Q: A methionine, greasy among charged and polar neighbours, sits in the middle of a mostly helical site on the beta subunit of an aromatic-ring-hydroxylating dioxygenase from Pseudomonadota.

The target sequence is: MDELKALIELEADLLDRGDLLEWVELYAEEATYWVPIDEHADPEVDSSIIYDNRQRLVMRVDQIVHQNRVAQQPASETWRMISNLKLSEEGGRLRARYKMLLAEARRGDWRQNGLDETRLYPAWVELEAAPKDGQLRIVSKKIVLLGRHRPFTGLSFII

The starting 64-residue minibinder is: SEEIERLERLLERNKELKKEVEENPSEEVKEEYDRVYEIIMSMLYRFDDEGNKEALNLFVKFHL

How do they meet?

A: All structures and outcomes here are inferred by computation, not measured. The binder's second helix lays Met41, Leu44 and Tyr45 against that methionine, the target's Met59, while its Tyr33 and Tyr37 hydrogen-bond along the target's Asp62, Gln63, His66 and Arg69. The first and third helices add flanking contacts. Each variant is compared with the parent sequence, the best design up to that point.

Q: Evaluate glutamine in place of the binder's Asp34.

A: Predicted affinity shows no discernible change. Both side chains, on the second helix, hydrogen-bond to the target's His66, so the charge seems dispensable. The parent sequence stays.

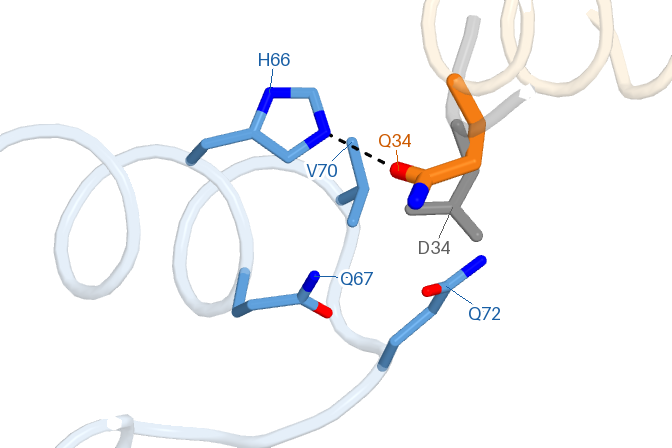
Glutamine in place of Asp34 near the target's His66, with the old side chain gray, the new orange and target residues blue. Dashes in these pictures mark polar contacts in a single prediction; only those that persist from model to model count as bonds in the text.

Q: What are glutamate in place of Lys30, valine in place of Tyr33, methionine in place of Asn52 and phenylalanine in place of Leu56 likely to do to binding?

A: Likely diminish it greatly, with no reliable pose left. Valine cannot supply Tyr33's hydrogen bonds to the target's His66 and Arg69, and phenylalanine adds bulk where Leu56 meets the target's Gln55. Blame cannot be divided, and all four are dropped.

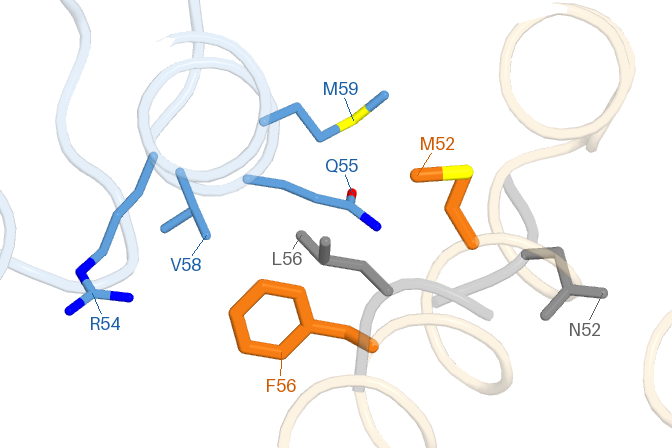
Phenylalanine in place of Leu56 and methionine in place of Asn52, overlaid on the parent's pose near the target's Gln55.

Q: With serine in place of Asp34 and lysine in place of Leu64, how does the binder compare?

A: It is predicted to bind worse. Short serine loses the hydrogen bond to the target's His66. At the binder's tail, leucine rested on the target's Leu21, whereas lysine only grazes its Glu25. Either loss could matter; neither change is kept.

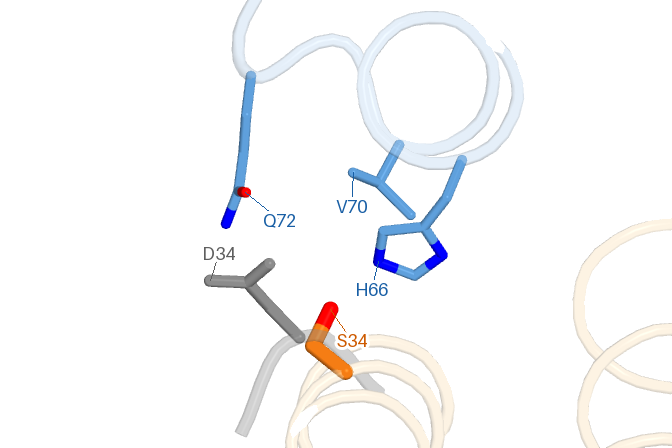
Serine in place of Asp34 beside the target's His66, Val70 and Gln72.

Q: Would ordering glutamate in place of Asp49 give me a better binder?

A: No, a predicted equivalent, so the parent sequence stands. This second-helix position loses its salt bridge to the target's Arg56, perhaps cheaply because the binder's Asp48 also pairs with that arginine.

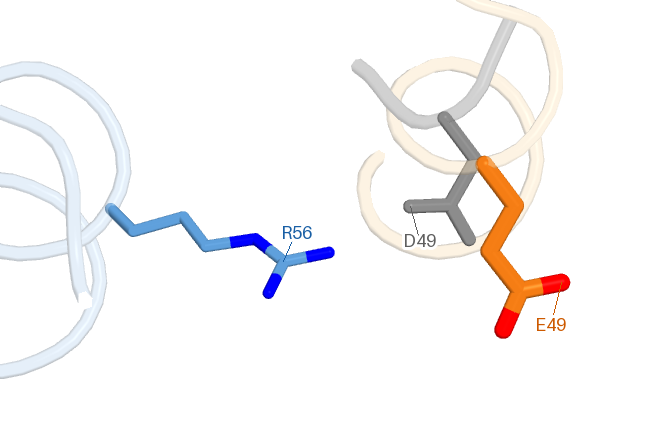
Glutamate in place of Asp49 near the target's Arg56.

Q: Does glutamate in place of Lys30, alone, improve binding, or is it a liability?

A: It's a predicted liability, and is discarded. The pose becomes uncertain, although Lys30, early in the second helix, only brushes the target's Val70. That faint contact doesn't explain the result.

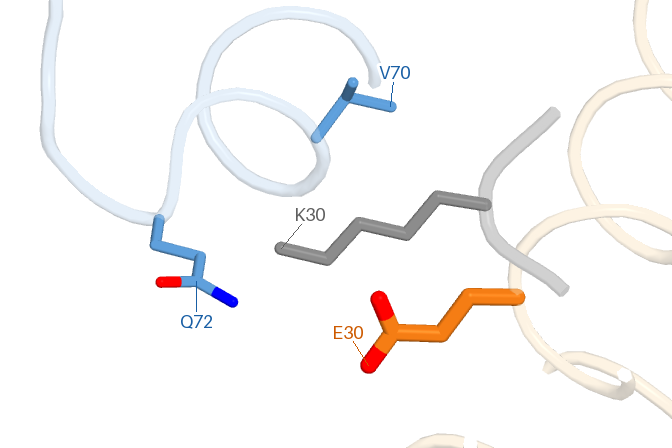
Glutamate in place of Lys30 near the target's Val70 and Gln72.

Q: Evaluate glutamine in place of Lys53 with glycine in place of Ala55.

A: Predicted affinity increases, making this the parent sequence. Neither old residue, on the third helix, had a steady contact. The binder's Gln53 and Asn57 now hydrogen-bond to the target's Gln55, and its Val60 packs against the target's Gln55 and Val58. Glycine makes no lasting contact. The helix seems better seated, outweighing the contacts that the binder's Tyr45 and Asp49 lose with the target's Arg56, though neither change can claim sole credit.

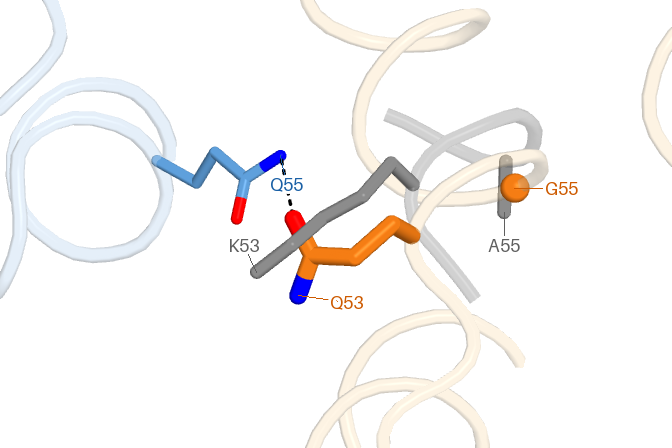
Glutamine in place of Lys53 and glycine in place of Ala55 near the target's Gln55.

Q: What are tyrosine in place of Lys18, serine in place of Gln53, arginine in place of Phe59 and lysine in place of Leu64 likely to do?

A: Likely weaken binding severely; no convincing pose emerges, and the set is dropped. Arginine puts charge where the binder's ring covered the target's Val58, Met59 and Asp62, and serine may fall short of the target's Gln55. Both are suspects, but neither is isolated.

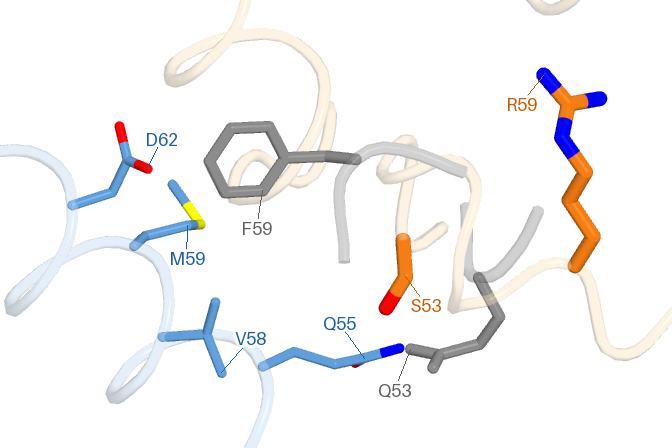
Arginine in place of Phe59 and serine in place of Gln53, overlaid on the parent's pose near the target's Gln55, Val58, Met59 and Asp62.

Q: How does the binder compare with glutamine in place of Glu38, aspartate in place of Asn57, tyrosine in place of Phe62 and asparagine in place of His63?

A: It is modelled to bind far worse, without a dependable pose, so nothing carries forward. Glu38 and Phe62 had no steady contacts. Asn57 hydrogen-bonded to the target's Gln55, and His63 to its Asp62, so disturbing these third-helix links may be the cause.

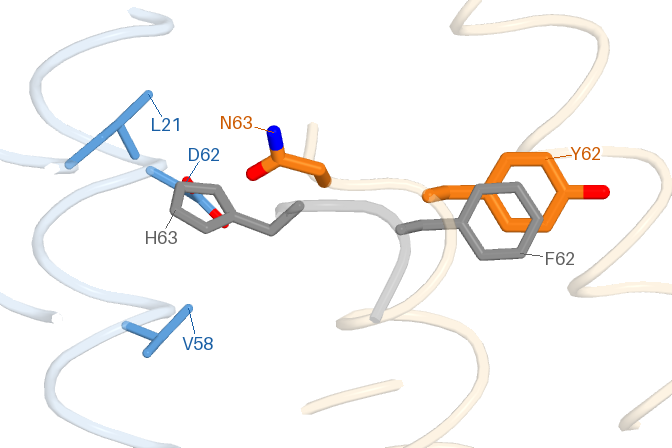
Asparagine in place of His63 and tyrosine in place of Phe62 near the target's Leu21, Val58 and Asp62.

Q: Would ordering lysine in place of His63 give me a better binder?

A: Yes, a much better one in the prediction, and it becomes the parent sequence. Histidine touched the target's Leu21 and Val58 and hydrogen-bonded to its Asp62. Lysine gives up the first two but forms a salt bridge with Asp62, while the binder's Met41 regains contact with the target's Met59. A full positive charge probably suits that carboxylate better than a mostly neutral ring.

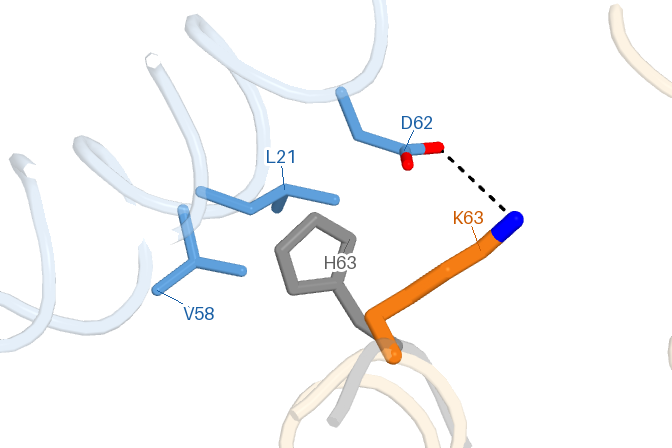
Lysine in place of His63 beside the target's Leu21, Val58 and Asp62.

Q: Does glutamate in place of Leu44 help binding, or is it a liability?

A: It's a severe predicted liability, leaving no trustworthy pose, and is not kept. Leucine lies against the target's Met59, where a carboxylate would probably shed water without gaining a partner.

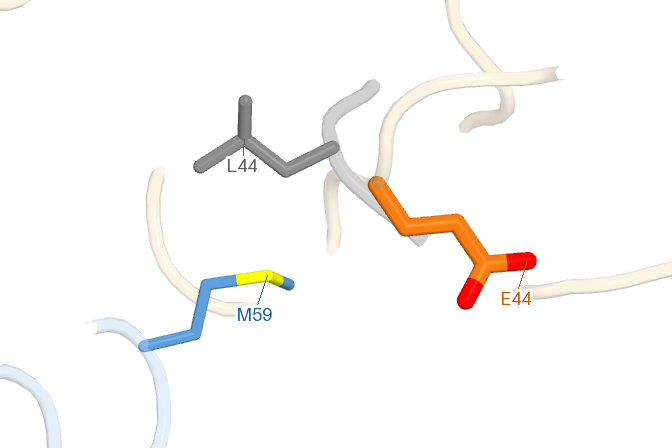
Glutamate in place of Leu44, overlaid on the parent's pose by the target's Met59.

Q: Evaluate valine in place of Lys18 with histidine in place of Tyr37.

A: Predicted affinity decreases sharply, the pose is unresolved, and both are dropped. Lys18, on the first helix, lay against the target's like-charged Arg69. Tyr37 spanned the target's Asp62, Gln63 and His66, hydrogen-bonding to backbone and side chain. Shorter histidine probably cannot reproduce that, though it isn't tested alone.

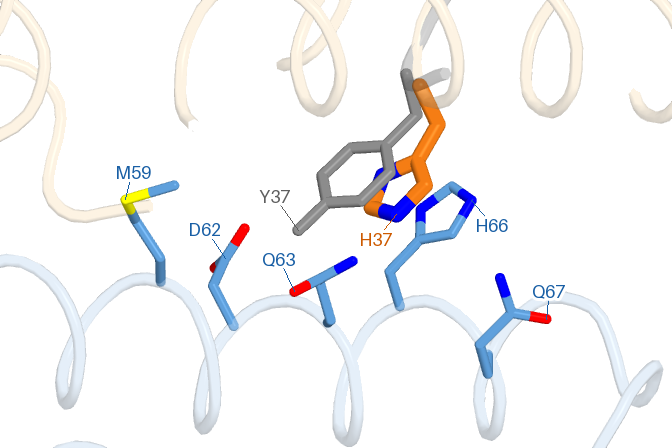
Histidine in place of Tyr37, overlaid on the parent's pose by the target's Asp62, Gln63 and His66.

Q: What are glutamate in place of Lys18, asparagine in place of Asp34, phenylalanine in place of Leu44 and glutamate in place of Tyr45 likely to do?

A: Likely diminish binding greatly, with no credible pose, so the parent sequence stays. Glutamate at 18 might suit the target's Arg69, but the target's Met59 would face a bulkier residue at 44 and an acid instead of Tyr45's ring. The individual effects remain unknown.

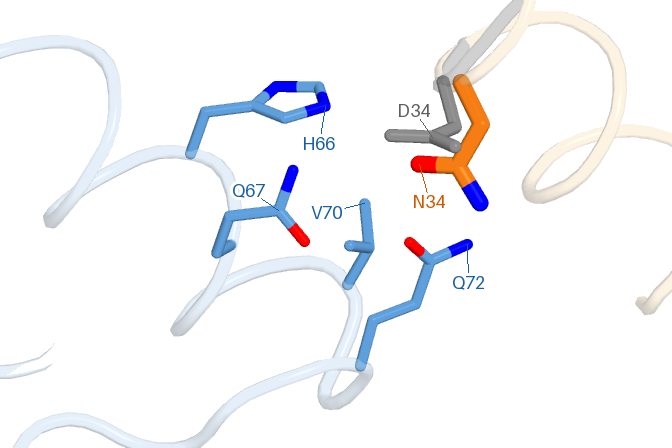
Asparagine in place of Asp34, overlaid on the parent's pose near the target's His66 and Gln72.

Q: With leucine in place of Lys30 and alanine in place of Leu44, how does the binder compare?

A: It is predicted to bind far worse, and the pair is dropped. Leucine gains contact with the target's Val70, and alanine still touches its Met59. Despite other added contacts, the binder's Glu22, Asp34 and Tyr37 lose polar links to the target's Arg69, Gln72 and Asp62, respectively, suggesting a less favorable seating.

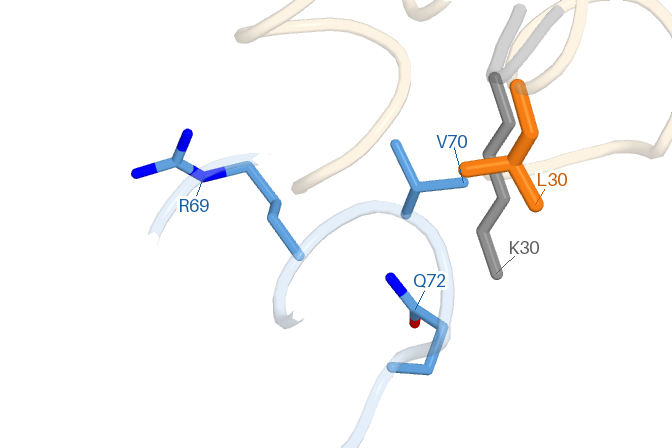
Leucine in place of Lys30 near the target's Arg69, Val70 and Gln72.

Q: Would ordering glutamate in place of Lys18, leucine in place of Lys30, phenylalanine in place of Leu44 and arginine in place of Tyr45 give me a better binder?

A: No, a much worse one by prediction, lacking a clear pose and not retained. Tyr45 packed against the target's Met59 and hydrogen-bonded to its Gln63; arginine removes the ring and might repel the target's Arg56. The other changes could contribute too.

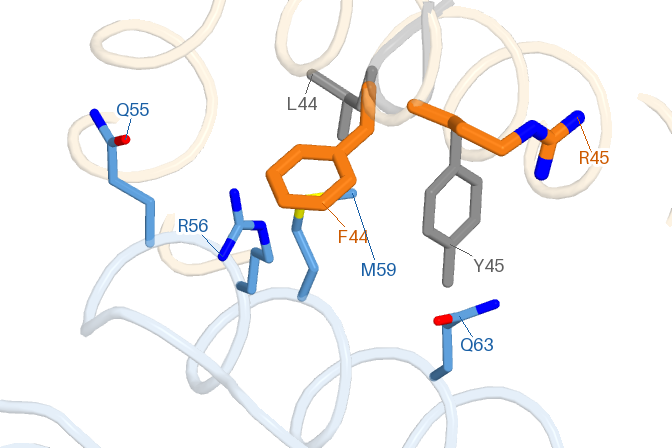
Arginine in place of Tyr45 and phenylalanine in place of Leu44, overlaid on the parent's pose near the target's Arg56, Met59 and Gln63.

Q: Does alanine in place of Glu28 improve binding, or is it a liability?

A: Neither; it's predicted to be neutral, and the parent sequence stays. Neither side chain at this second-helix position engages the target, and other contacts shift only a little.

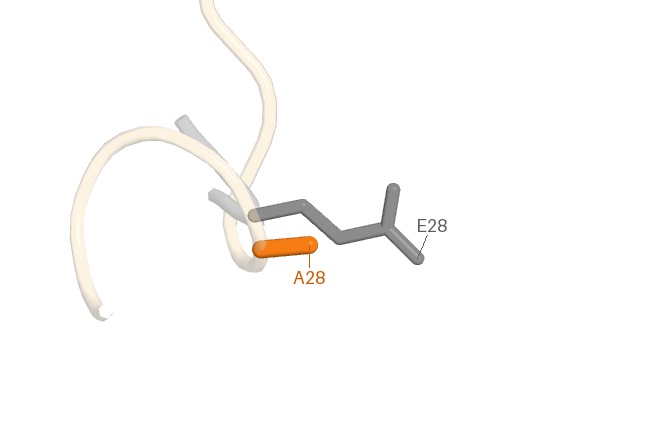
Alanine in place of Glu28, with no target residue close enough to draw.

Q: Evaluate aspartate in place of Asn14, valine in place of Lys18, alanine in place of Glu28 and alanine in place of Leu44.

A: Predicted affinity increases, and all four are kept. Valine packs against the target's Arg69 without lysine's repelling charge, a plausible but unisolated benefit. The binder's Val21 joins it, Pro25 meets the target's Gln72 as Asp34 lets go of it, and Lys30 hydrogen-bonds to the backbone of the target's Val70. Positions 14 and 28 make no steady contact, and Ala44 still touches the target's Met59. Since Val18 and Ala44 are tolerated here, their earlier companions, His37 and Leu30, look more suspect.

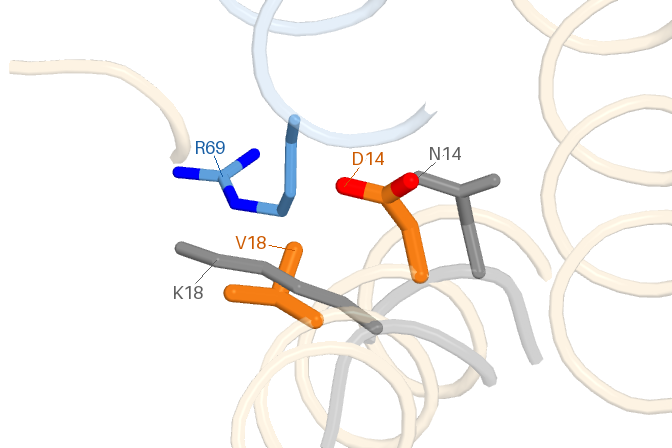
Valine in place of Lys18 and aspartate in place of Asn14 near the target's Arg69.

Q: Which design comes out best?

A: That last variant, with a confidently modelled interface and far better predicted binding than the start.

Its sequence is: SEEIERLERLLERDKELVKEVEENPSEAVKEEYDRVYEIIMSMAYRFDDEGNQEGLNLFVKFKL

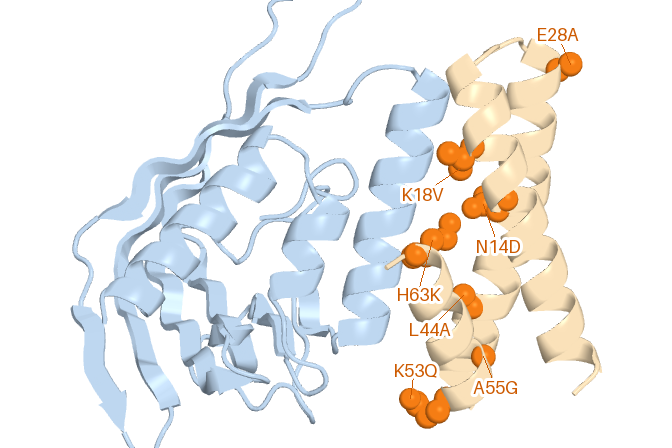
The final complex, target pale blue and binder pale orange, with side chains that differ from the start as orange spheres.

Q: What does this target want from a binder?

A: The predictions favor nonpolar cover for the target's Met59 from the binder's Met41, Tyr45, Phe59 and a leucine or alanine at 44. They favor keeping the binder's Tyr33 and Tyr37 along the target's Asp62 to Arg69, with aspartate or glutamine at 34 to reach the target's His66.

Around that core, the clearest gain is lysine at binder position 63, facing the target's Asp62. The favored design also offers amides at 53 and 57 to the target's Gln55, Asp48 to its Arg56, and Glu22 with Val18 and Val21 to its Arg69.

The predictions argue against glutamate at binder positions 44 or 30 and, less certainly because those changes come in groups, against replacing Lys30 with leucine or giving up the interface's aromatic rings.